Nanobody design against a Streptococcus ATPase

A methionine on a helix, set among leucines and isoleucines and bordered by a few charged side chains, marked the site on this target, a Streptococcus ATPase or possibly one domain of it. The binder was a 115-residue nanobody, numbered here sequentially along its chain. All structures were modeled, and the effects on binding are estimates that no experiment has tested.

Target: MQRLEKYYPVDLGLRHLLLPDHKEDIGHILENMVYLELRRRYSQVYVGNLDKYEVDFVVVTDLGHYAYYQVSETTLAPETLERELRPLEAIKDQFPKYLLTMDTIQPTANYNGIEKKNIIDWLLEK

Starting nanobody: QVQLQESGGGLVQAGGSLRLSCAVSGITFSIYFFYWYRQAPGKQRELVAIISYNDDTGYADSAKGRFTISRDNTKNTVYLQMDNLKPEDTAVYYCNALSGRDEYWGQGTQVTVSS

In the starting model, the nanobody's CDR1 placed Phe33 against the target's Leu30, Met33, Met102 and Ile120. Framework Leu47 and CDR2 Ile50 covered the target's Leu124, while CDR3 Glu103 formed a salt bridge with its Arg40. Each round changed one nanobody residue in the best design so far and was judged against that design.

Round 1. Y53W replaced a CDR2 tyrosine that packed against the target's Ile26, Glu73 and Met102 and hydrogen-bonded to Glu73. Introducing it decreased the predicted affinity. Tryptophan still met Ile26 and Glu73, but lost the hydrogen bond and the Met102 contact. The larger ring probably could not reproduce the placement of tyrosine's ring and hydroxyl, and Tyr53 stayed.

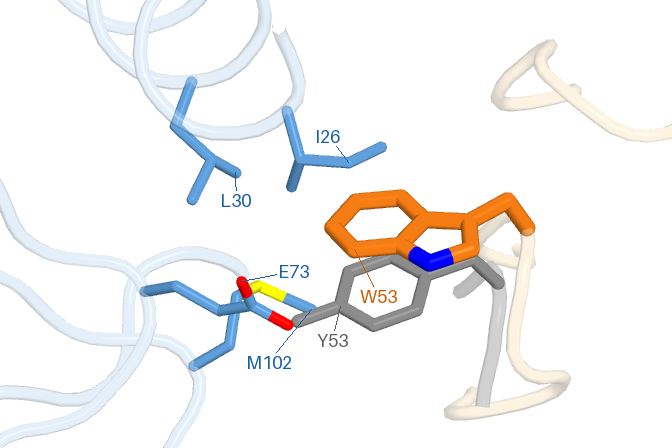
Y53W beside the target's Ile26, Leu30, Glu73 and Met102, with the old side chain gray, the new one orange and target residues blue. In every panel, a dashed line is a polar contact in that particular model; the text counts only contacts that most of the models share.

Round 2. R101S shortened a CDR3 arginine that rested on the target's Leu14. The change was about neutral for predicted binding. Serine only grazed the nearby target surface, including Leu14, Asn32 and Leu36, suggesting that arginine had contributed little in this design. The starting sequence was kept.

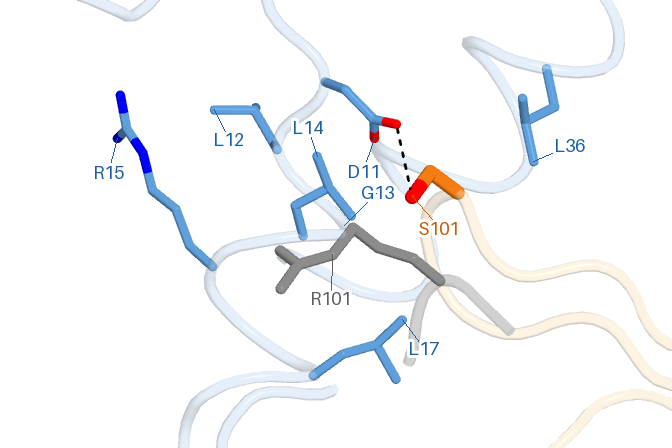
R101S with the target's Asp11 through Arg15, Leu17 and Leu36.

Round 3. Y53S kept a hydroxyl in CDR2 but removed the ring that lay against the target's Ile26, Glu73 and Met102. Here, modeled binding worsened greatly, and the nanobody could not be placed reliably. Serine was presumably too short to cover the hydrophobic pair or reach the glutamate.

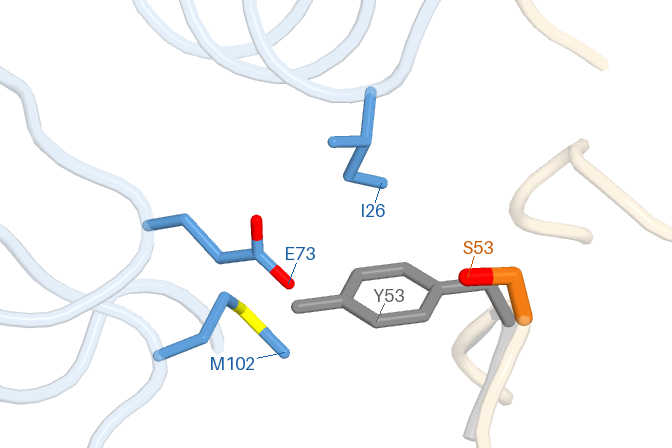
Y53S with the target's Ile26, Glu73 and Met102.

Round 4. L98Q put an amide in place of a CDR3 leucine that contacted the target's Met33 and Leu36. Predicted binding improved. Gln98 retained only Met33, while the nanobody's Arg101 gained a hydrogen bond to the target's Leu18 backbone and packing against Leu19. Some contacts went, including the bond from nanobody Tyr32 to target Glu24. A polar tip may suit this spot near the target's Asn32 and Arg40, although glutamine showed no hydrogen bond to either. This became the best design so far.

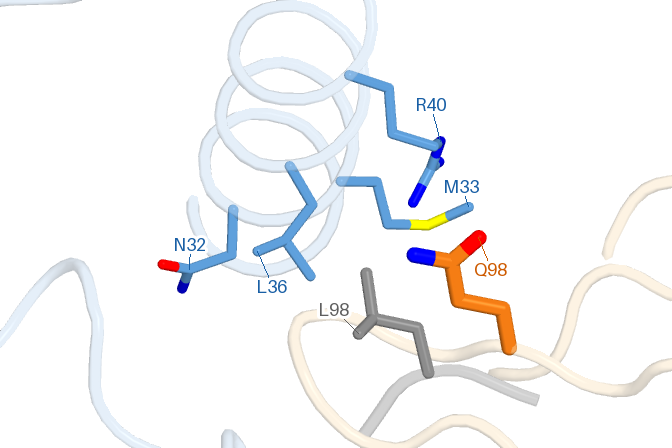
L98Q with the target's Asn32, Met33, Leu36 and Arg40.

Round 5. Y53K, made in the Gln98 design, replaced the tyrosine that still contacted the target's Ile26 and Met102 and bonded to Glu73. The substitution sharply decreased the computed affinity and left no dependable binding mode. Lysine could in principle pair with glutamate, but its flexible, charged chain was probably a poor substitute for a flat ring on the hydrophobic surface.

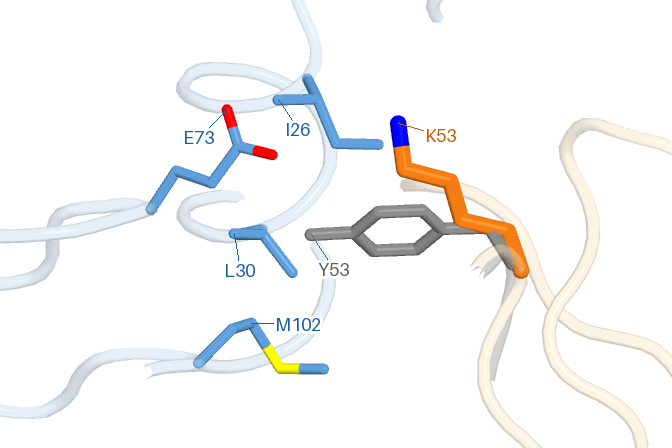
Y53K laid onto the earlier design's pose, with the target's Ile26, Leu30, Glu73 and Met102.

Round 6. Y35H altered a CDR1 tyrosine that only brushed the target's Met33 and Leu123. It was strongly unfavorable for predicted binding, and the model settled on no convincing arrangement. Such light contacts did not explain the loss. Tyrosine may have supported neighboring nanobody side chains in a way the smaller, more polar histidine could not.

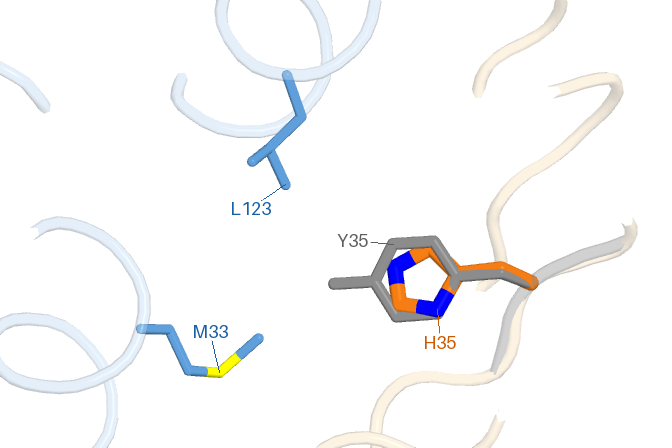
Y35H laid onto the earlier design's pose, with the target's Met33 and Leu123.

Round 7. G100L added a side chain to a CDR3 glycine lying lightly against the target's Ile29, Asn32, Met33 and Leu36. Modeled binding became much worse. The nanobody shifted, leucine met the target's His28, and nanobody Arg101 lost its hold on the Leu18 backbone and Leu19. Glycine probably allowed a close approach to the helix that leucine obstructed.

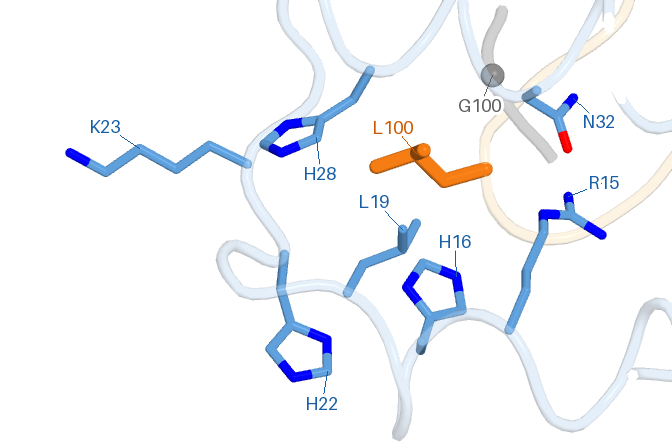
G100L with the old binder laid onto the new pose, near the target's Arg15, His16, Leu19, His22, Lys23, His28 and Asn32.

Round 8. S52F enlarged a CDR2 serine at the fringe of the target's Met102 and Ile120. Predicted binding suffered badly. Phenylalanine packed against both of these and Met33, but with the nanobody docked differently. The target's Met33 and Met102 had been partners of the nanobody's Phe33, so a second ring may have competed for occupied space.

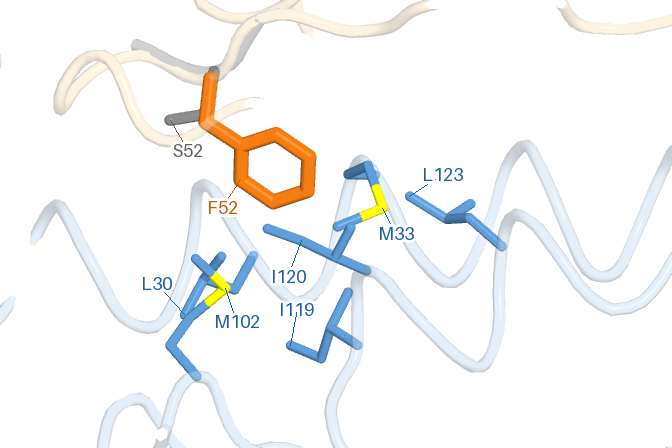
S52F with the old binder laid onto the new pose, near the target's Leu30, Met33, Met102, Ile119, Ile120 and Leu123.

Round 9. Y53E put a carboxylate where CDR2 tyrosine covered the target's Ile26 and Met102 and bonded to Glu73. Introducing it greatly decreased the expected affinity, with no trustworthy placement of the nanobody. Repulsion from Glu73 was plausible, but serine and lysine had also fared very poorly, making loss of the ring the likelier common cause.

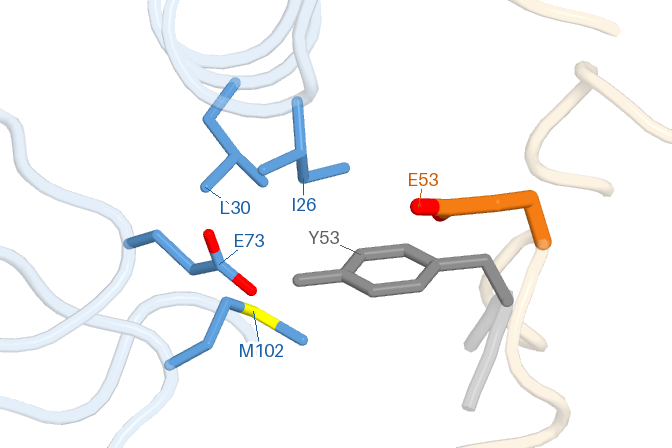
Y53E with the target's Ile26, Leu30, Glu73 and Met102.

Round 10. G58A added a methyl group to a CDR2 glycine that skimmed the target's Ile120 and Leu124. This was highly unfavorable for computed binding. Alanine packed against both residues, yet over in CDR3, Arg101 lost its contacts with the target's Leu18 and Leu19. Even a methyl may have propped the surfaces apart, though the local contacts alone did not account for the penalty.

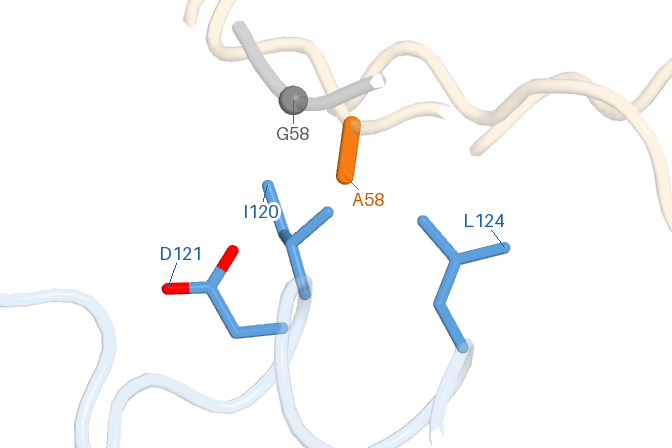
G58A with the target's Ile120, Asp121 and Leu124.

Round 11. G100M placed an unbranched side chain at the CDR3 glycine beside the target's Ile29, Asn32, Met33 and Leu36. Predicted binding worsened markedly. As with leucine, the nanobody moved, the new residue met the target's His28, and Arg101 let go of the target's Leu18 and Leu19. Flexibility did not help, suggesting a lack of room or a need for glycine's backbone freedom.

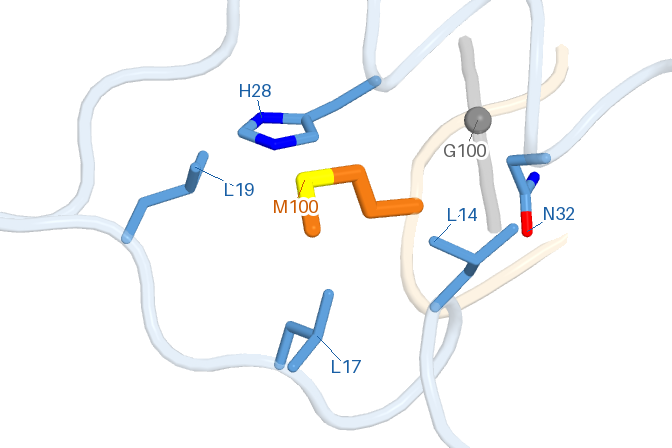
G100M with the old binder laid onto the new pose, near the target's Leu14, Leu17, Leu19, His28 and Asn32.

Round 12. D56L swapped a CDR2 aspartate, marginally in contact with the target's Met102, Thr104 and Ile120, for a hydrophobic residue of similar size. Modeled binding suffered heavily. Leucine packed on Thr104, but the nanobody's Tyr53 lost Met102 and its Arg101 lost Leu18. Aspartate may have helped shape the loop that presented Tyr53.

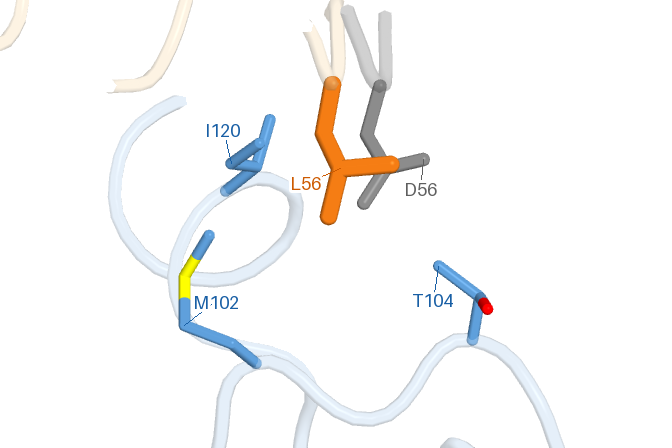
D56L with the target's Met102, Thr104 and Ile120.

Round 13. D102W replaced a CDR3 aspartate that made only glancing contact with the target's Asp21. The predicted affinity decreased steeply. Tryptophan found no consistent partner, and the nanobody shifted, again separating Tyr53 from the target's Met102 and Arg101 from its Leu18. The bulky ring perhaps disturbed a loop position better suited to a small polar residue.

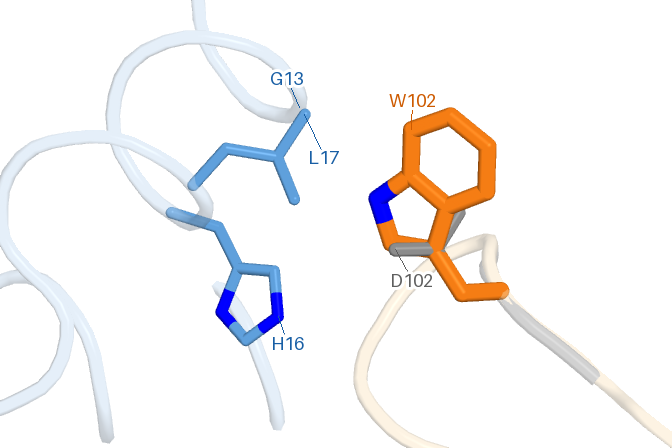
D102W with the old binder laid onto the new pose, near the target's Gly13, His16 and Leu17.

Round 14. R101I replaced the CDR3 arginine, which in the Gln98 design bonded to the target's Leu18 backbone and packed against Leu18, Leu19, Pro20 and Asn32. The change was favorable for predicted binding. Isoleucine gave up the hydrogen bond and nestled against Leu18, Asn32 and Leu36. A compact hydrophobic group probably suited these leucines better than a long, charged chain, whereas serine, tried in the starting design, had offered little to bury. L98Q/R101I became the best design so far.

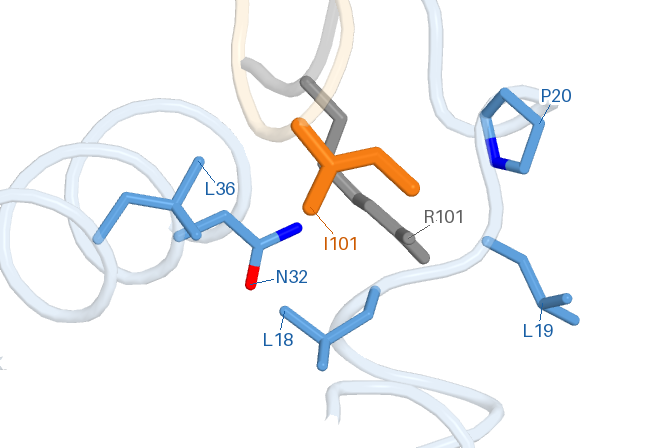
R101I with the target's Leu18, Leu19, Pro20, Asn32 and Leu36.

Round 15. S99T added a methyl to a CDR3 serine that lightly touched the target's Ile29 and Met33. Computed binding worsened. Threonine only grazed Ile29, and the nanobody's Ile50 lost contact with the target's Ile120. Branching close to the backbone may have nudged the loop without adding useful packing, so serine stayed.

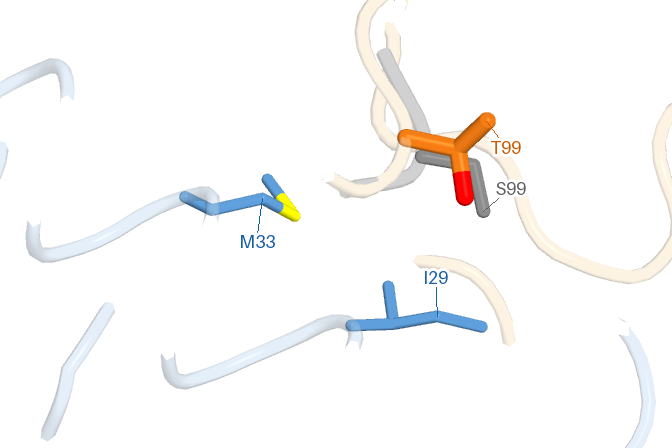
S99T with the target's Ile29 and Met33.

Round 16. Q98M exchanged the CDR3 glutamine resting on the target's Met33 for a nonpolar chain of similar length. Predicted binding suffered severely. Methionine reached Met33 and Leu36, as the original leucine had. The nanobody's Tyr32 regained its bond to the target's Glu24, while its Ile50 lost Ile120. Both hydrophobic residues thus trailed glutamine, suggesting that polarity here mattered more than extra packing.

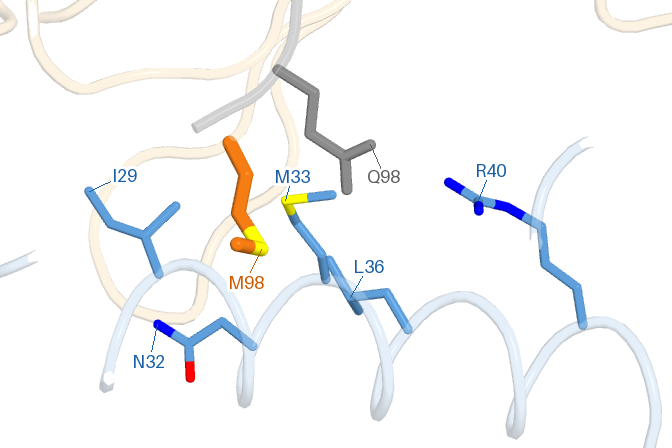
Q98M with the target's Ile29, Asn32, Met33, Leu36 and Arg40.

Round 17. Y32S trimmed a CDR1 tyrosine that by now had no persistent contact with the target. Introducing it decreased the modeled affinity. Serine had no steady partner either, and the contacts gained elsewhere, including the salt bridge from nanobody Glu103 to target Arg40, did not explain the decline. The ring may have helped organize CDR1 itself.

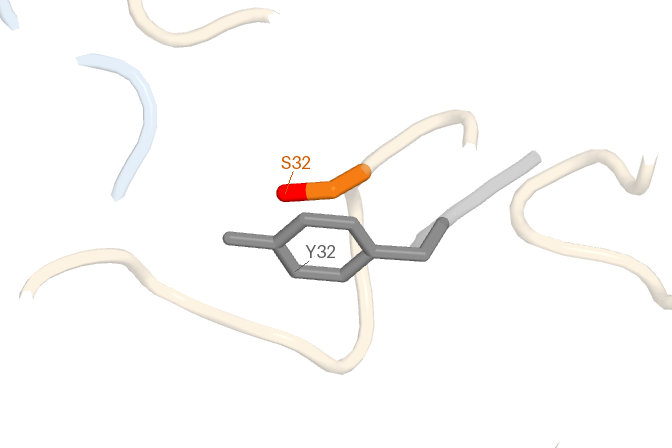
Y32S, with no target residue close enough to be drawn.

The best design overall carried L98Q/R101I. It was predicted to bind far better than the starting nanobody, and its interface was modeled with confidence.

Final nanobody: QVQLQESGGGLVQAGGSLRLSCAVSGITFSIYFFYWYRQAPGKQRELVAIISYNDDTGYADSAKGRFTISRDNTKNTVYLQMDNLKPEDTAVYYCNAQSGIDEYWGQGTQVTVSS

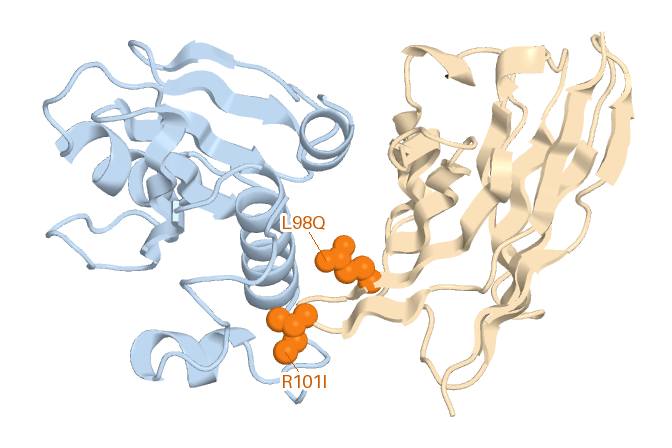
The whole final complex, with the target pale blue, the binder pale orange and the side chains that differ from the start as orange spheres.

For this target, the predictions favored a close-fitting hydrophobic interface with selected polar groups. The nanobody's Phe33 covered the target's Leu30, Met33 and Met102, its Ile31 met Lys23 and Ile29, and its Leu47 and Ile50 shared the patch formed by Ile120, Leu123 and Leu124, although none of these nanobody positions was varied. At nanobody position 53 the models preferred tyrosine, with its ring on the target's Ile26 and Met102 and its hydroxyl at Glu73. They favored polar glutamine at 98, beside the target's Met33, and hydrophobic isoleucine at 101, against its Leu18, Asn32 and Leu36.

The predictions argued against enlarging the nanobody's Ser52, Gly58, Ser99 or Gly100, putting hydrophobic residues in place of Asp56, Gln98 or Asp102, or shrinking Tyr32 and Tyr35. A residue that made little contact was seldom free to change, and added packing often came with weaker predicted binding when contacts elsewhere were disturbed.